# Minibinder variants against CSON003136

The target was the CSON003136 protein of Culicoides sonorensis.

Target sequence: MPLQITVILLFILKNFNVHCASKYFMAESPILCPNNNQMIAKVKNYSLHNENKAVIVQAIIEVNETLKGPIELTITLEKCNMEKTKCSNFPPFNYPDTCPILTTTFFGTKFFERIEPKLECPLKVGNYTFNKSEIDFTQLEKVPFDVGRYKVKWMFYQSKGLAKKRMVMCFGATAKIMMSSNRGRKN

Starting binder sequence: PTLRQAKRLWLFLKRGDGFDLPSDEEVAGFDPSRLSPDEKERLRALADFFMKPEVREEIDRALQ

All structures and outcomes here were computed, and none was measured in an experiment.

## L13P

The starting design served as the first reference. Its Leu13, in helix 1, lay against the target's Phe145 and made backbone hydrogen bonds with Lys79 and Asp146. With proline there, predicted affinity fell sharply, and the variant could not be placed reliably on the target. Proline lacks an amide hydrogen and distorts helices, so it probably disrupted this backbone pairing.

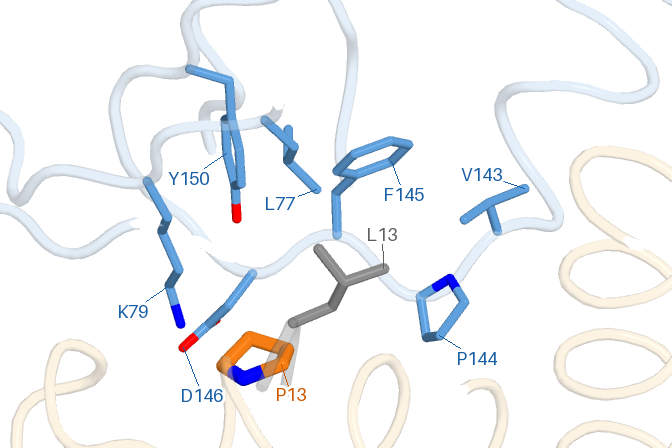
L13P overlaid on the reference pose near target Lys79, Phe145 and Asp146, with the old side chain gray, the new one orange and target residues blue. Here and below, any dashes link polar atoms that lie close in one sampled model; the text goes by what most predictions agree on, which may be fewer bonds.

## L9N and D48R

Binder Leu9, in helix 1, rested on the target's Phe90 and Phe93, while Asp48 in helix 3 only grazed Phe106. Mutating both brought a large fall in predicted affinity and left the binding mode uncertain. A polar asparagine seems ill suited to those aromatic rings, although the charge reversal at position 48 may have contributed.

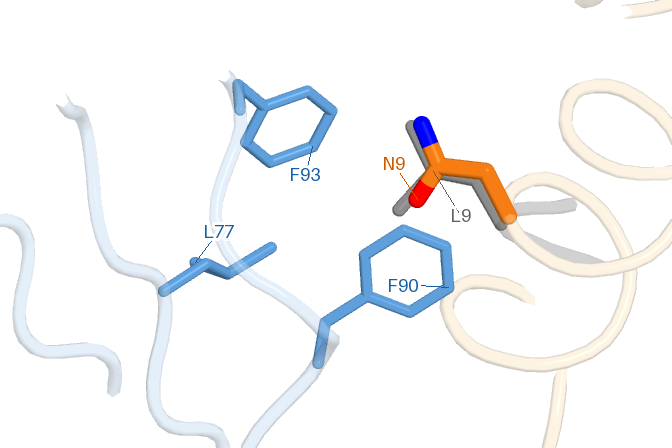
L9N overlaid on the reference pose beside target Leu77, Phe90 and Phe93.

## G16E and F49Y

The binder's loop residue Gly16 hydrogen-bonded through its backbone to target Asp146, and Phe49 in helix 3 met Phe106, Leu140 and Val143. Predicted affinity held about level, so the reference stayed. Glu16 brought a negative charge near Asp146, while Tyr49 kept Leu140 and Val143 and exchanged Phe106 for Phe107. Both mutations may have been tolerated, or their effects may have cancelled.

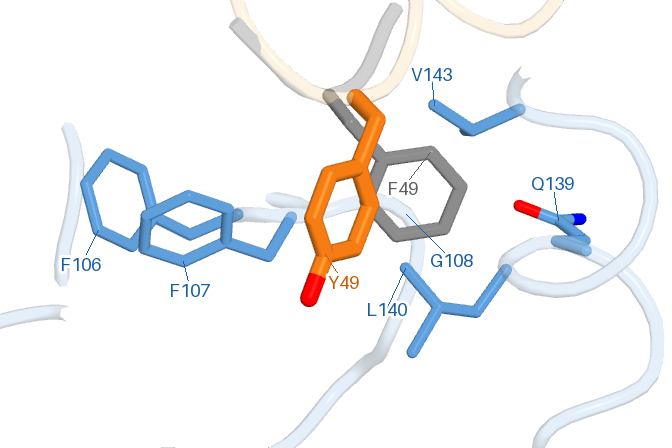
F49Y among target Phe106, Phe107, Leu140 and Val143.

## L9I and F49M

This variant altered two hydrophobic binder residues: Leu9, against target Phe90 and Phe93, and Phe49, against Phe106, Leu140 and Val143. Predicted affinity fell, and no dependable pose emerged. Both replacements were nonpolar, which suggested that shape mattered as well as hydrophobicity, though neither could be blamed individually.

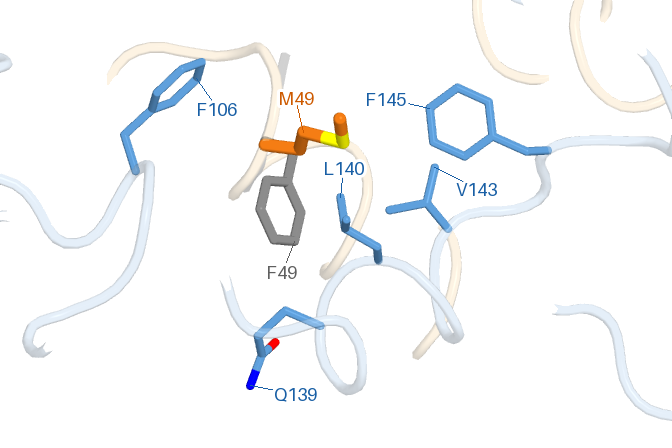
F49M near target Phe106, Leu140 and Val143.

## L13K and K14G

At the end of binder helix 1, Leu13 touched target Phe145 and bonded to Lys79 and Asp146, while Lys14 leaned on Pro144. The double mutation lowered predicted affinity steeply, leaving no trustworthy model of the complex. Lysine would put a charge on a nonpolar surface, and glycine could loosen the helix while giving up the Pro144 contact.

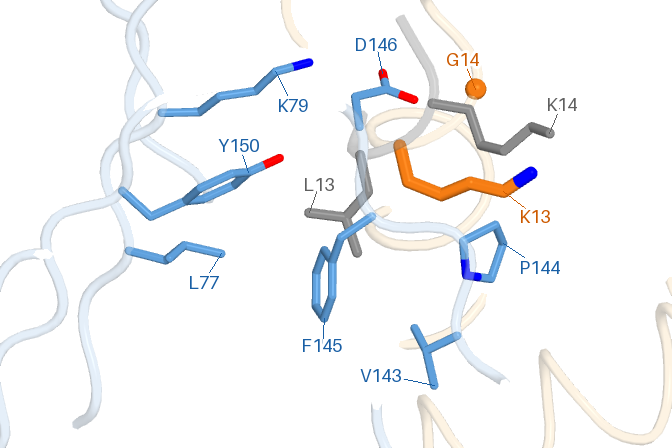
L13K and K14G beside target Lys79, Pro144, Phe145 and Asp146.

## F49V

Here only binder Phe49 was mutated, at its contact with target Phe106, Leu140 and Val143. Predicted affinity rose, and this variant became the reference. Val49 reached the same residues with a much smaller side chain. The patch apparently did not need a ring, and a compact group may have fitted more easily, but the contacts alone did not explain the gain.

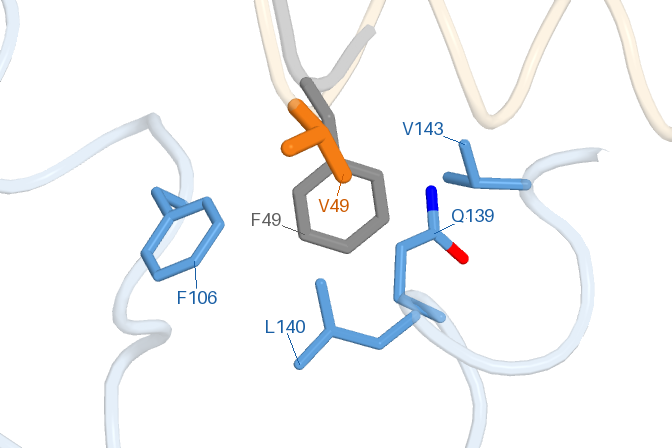
F49V among target Phe106, Leu140 and Val143.

## F12A and A28D

Binder Phe12, in helix 1, lay along target Lys79, Ser88, Asn89 and Phe90, with a backbone hydrogen bond to Lys79. Ala28 in helix 2 had no lasting contact with the target. A large drop in predicted affinity followed, with no convincing pose. Removal of the broad aromatic surface was the likelier cause, although Asp28 could have disturbed the binder's own fold.

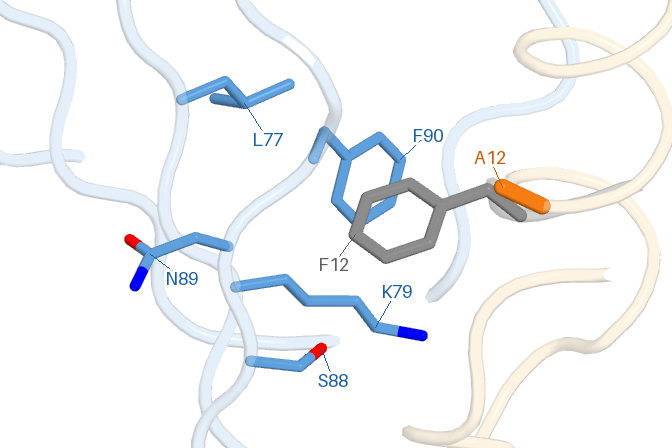
F12A beside target Lys79, Ser88, Asn89 and Phe90.

## F12W and M51K

Binder Phe12, spanning target Lys79 and Ser88 to Phe90, was mutated along with Met51, a loop residue that brushed Phe93 and Tyr95. Predicted affinity rose, and both mutations joined Val49 in the new reference.

Trp12 extended to target Leu77 and Glu78, kept the backbone bond to Lys79 and added a hydrogen bond to Ser88. Lys51 lay against Tyr95, Ile101 and Phe106 and hydrogen-bonded to Thr104 and the Thr105 backbone. Binder Val49 gained contacts with Phe93 and Tyr95, while Glu41 lost its salt bridge to Lys142. Each new side chain combined nonpolar surface with a hydrogen-bond donor, so either or both could have helped.

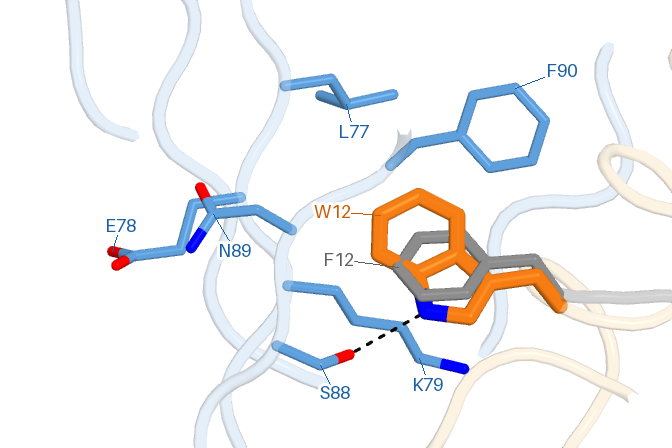
F12W with target Leu77, Glu78, Lys79, Ser88 and Phe90.

## L13I and L21K

Binder Leu13 now touched target Pro144 as well as Phe145, and the loop residue Leu21 covered Phe90 and Pro91. In this variant, predicted affinity fell a long way. Ile13 retained the nonpolar contacts but lost the backbone bonds to Lys79 and Asp146, and Lys21 made no consistent contact. Branching near the backbone may have shifted the helix end, and lysine probably covered the rings poorly.

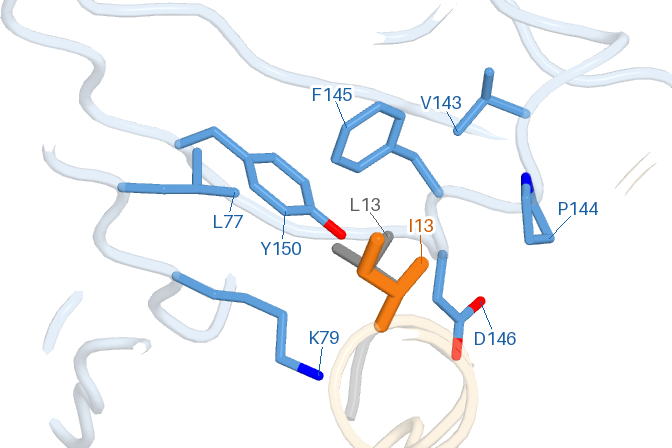
L13I near target Lys79, Pro144, Phe145 and Asp146.

## K14Y and L21V

These mutations replaced binder Lys14, next to target Pro144, and Leu21, over Phe90 and Pro91. Predicted affinity dropped heavily. Tyr14 still met Pro144, but Val21 only skimmed the stretch from Ser88 to Pro91. Binder Leu13 also lost Pro144, and Lys51 its bond to Thr104. Valine was plausibly too short, though the tyrosine may have shared responsibility.

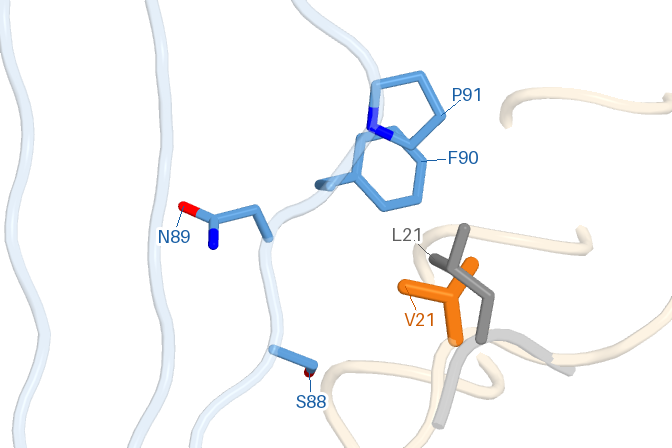
L21V beside target Ser88, Asn89, Phe90 and Pro91.

## W10Y and K14F

Binder Trp10 and Lys14, a turn apart in helix 1, both touched target Pro144. Replacing them reduced predicted affinity. Phe14 reached Pro144 and Phe145, but Tyr10 had no stable partner, and binder Arg15 lost its backbone bond to Lys79. The added aromatic contact seemingly could not make up for those losses.

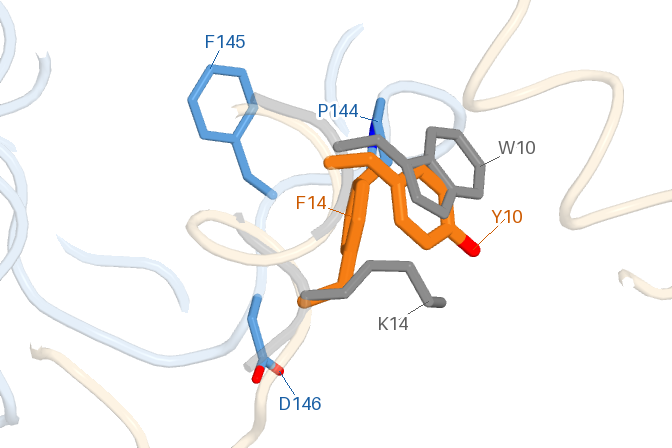
W10Y and K14F near target Pro144, Phe145 and Asp146.

## R8I and L46M

Binder Arg8 in helix 1 lay on target Phe90, and Leu46 in helix 3 on Pro144. The pair of mutations caused a marked fall in predicted affinity. Both new residues kept those partners, though binder Lys51 lost Thr104 and Phe106. Arginine can form a cation–π interaction with an aromatic ring and isoleucine cannot, which was one possible but unconfirmed explanation.

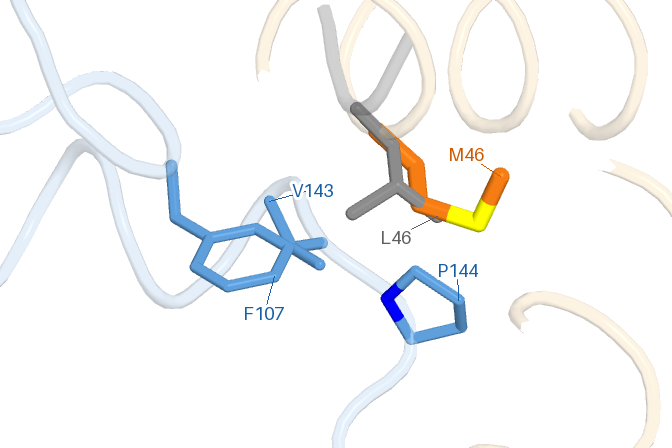
L46M near target Phe107, Val143 and Pro144.

## L9M

Binder Leu9, against target Phe90 and Phe93, was the only residue mutated. Predicted affinity fell sharply. Met9 touched both rings, and binder Glu41 regained its salt bridge to Lys142, but Leu13 lost its bond to Lys79, Leu46 lost Pro144 and Val49 lost Phe107. Leucine's particular shape may have set how both helices sat on the target.

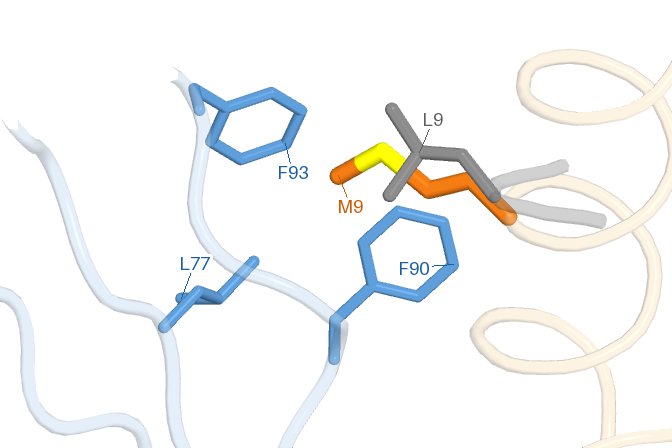
L9M beside target Leu77, Phe90 and Phe93.

## L46V and K51M

This variant shortened binder Leu46, at target Pro144, and restored methionine in place of Lys51, which had engaged Tyr95, Ile101 and Thr104 to Phe106. Predicted affinity went down. Val46 still reached Pro144, but Met51 merely brushed Phe93, and binder Val49 lost Phe93 and Tyr95. This was consistent with lysine securing that edge of the interface, although the effect of Val46 was not separated.

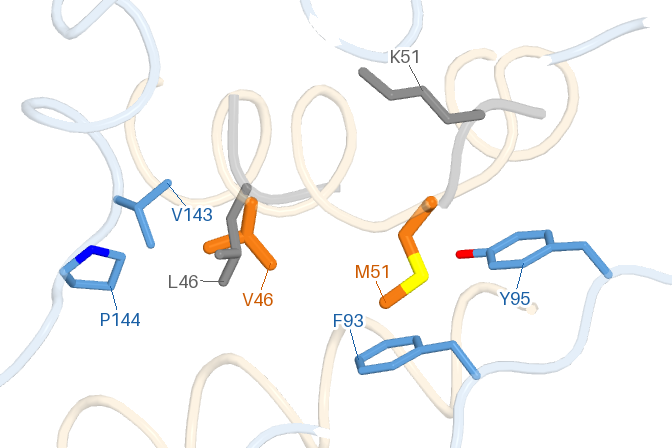
K51M and L46V near target Phe93, Tyr95, Val143 and Pro144, with the old binder overlaid on the new pose.

## W10F

Binder Trp10, which rested on target Pro144, was mutated alone. With phenylalanine, predicted affinity fell. The smaller ring still met Pro144, but binder Lys14 lost that contact and Phe19 lost Lys79 and Cys80. The larger indole may have helped position the helix end and the following loop.

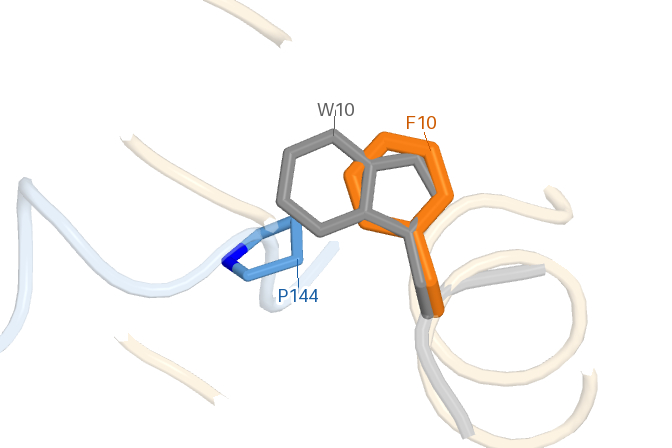
W10F beside target Pro144.

## R15Y and G16R

In the loop after helix 1, binder Arg15 and Gly16 made backbone hydrogen bonds to target Lys79 and Asp146, respectively. The fall in predicted affinity was large. Tyr15 kept its bond, whereas Arg16 hardly reached Asp146 and formed no salt bridge despite its opposite charge. Glutamate had been tolerated here alongside F49Y, so glycine was apparently not essential, and the cost could have come from either mutation.

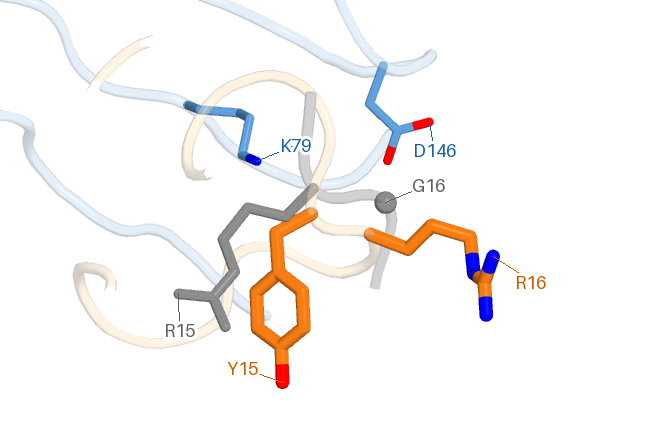
R15Y and G16R near target Lys79 and Asp146.

## L9F and L46N

Binder Leu9 touched target Phe90 and Phe93, and Leu46 touched Pro144. Mutating both sent predicted affinity far down. The binder adopted a different pose, with Phe9 spread across Phe90, Pro91, Phe93, Pro144 and Phe145, and Asn46 moved to Phe90 and Pro91. A bulky ring and a polar amide probably could not be accommodated together in the earlier arrangement.

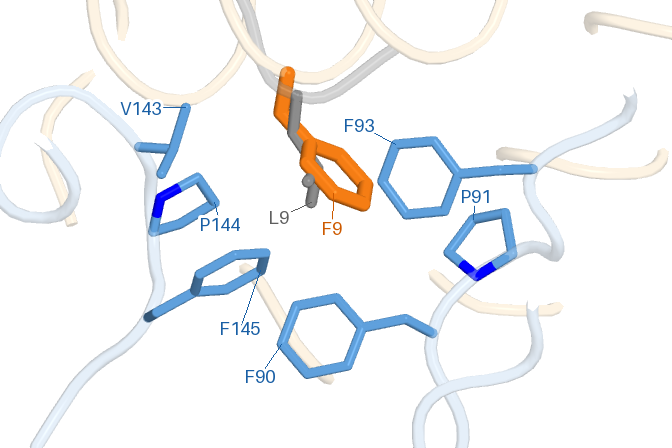
L9F among target Phe90, Phe93, Pro144 and Phe145, with the old binder overlaid on the new pose.

## F19G and L46M

The binder's loop residue Phe19 contacted target Lys79, Cys80, Asn81 and Lys86, with a backbone hydrogen bond to Ser88, while Leu46 met Pro144. Predicted affinity rose, and both mutations were kept.

Gly19 preserved the Ser88 bond, and Met46 reached Val143 as well as Pro144. Binder Asp17 gained a salt bridge to Lys86, though it also approached the like-charged Glu83, and Leu13 lost its bond to Lys79. Removing the ring may have let the loop settle against this polar surface. Neither mutation was tested alone, but this result suggested that Arg8 was the costlier loss in the R8I and L46M variant.

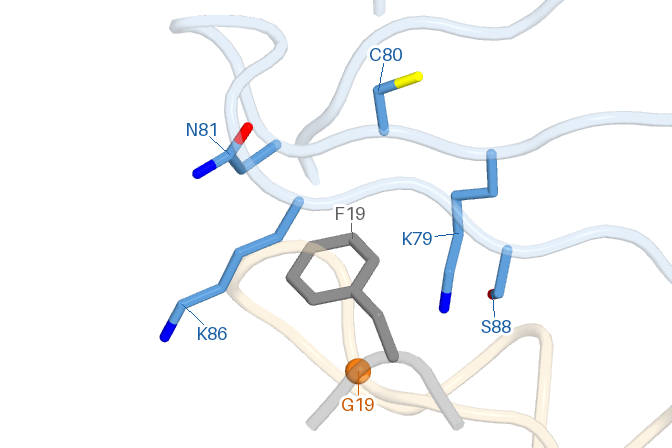
F19G near target Lys79, Cys80, Asn81, Lys86 and Ser88.

## The final design

The best design carried F12W, F19G, L46M, F49V and M51K. Its interface was modelled with confidence, and its predicted affinity was far above that of the starting binder.

Final binder sequence: PTLRQAKRLWLWLKRGDGGDLPSDEEVAGFDPSRLSPDEKERLRAMADVFKKPEVREEIDRALQ

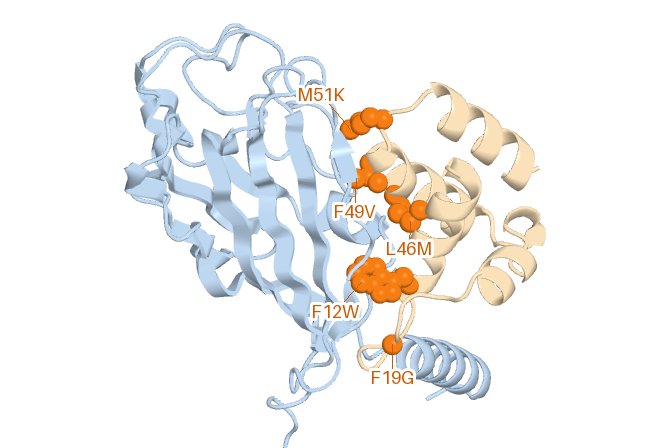
The final complex, with the target pale blue, the binder pale orange and the side chains that differ from the start as orange spheres.

## What the predictions favored

The predictions favored well-fitted nonpolar side chains over target Phe90, Phe93 and Val143 to Phe145. On the binder, that meant leucine at positions 9, 13 and 21, tryptophan at 10, and methionine or leucine at 46, with Arg8 and Lys14 retained. Single mutations supported Leu9 and Trp10 directly, as they did a compact valine at 49 near target Phe106. The other preferences rested mostly on paired mutations.

Binder position 12 suited a large aromatic residue, with tryptophan reaching target Leu77 to Lys79 and bonding to Ser88. Lysine at 51 supplied a long chain and a donor for the region around target Tyr95 and Thr105. The end of helix 1 and its loop contributed backbone bonds to target Lys79, Ser88 and Asp146, and binder position 19 needed no ring.

The changes to avoid were proline at binder position 13, smaller rings at 10, and replacements for Leu9, even conservative ones. Variants that shrank positions 12 or 21, or put charge at 13 or 21, also fared poorly. Retaining or adding hydrophobic contacts did not by itself secure higher predicted affinity.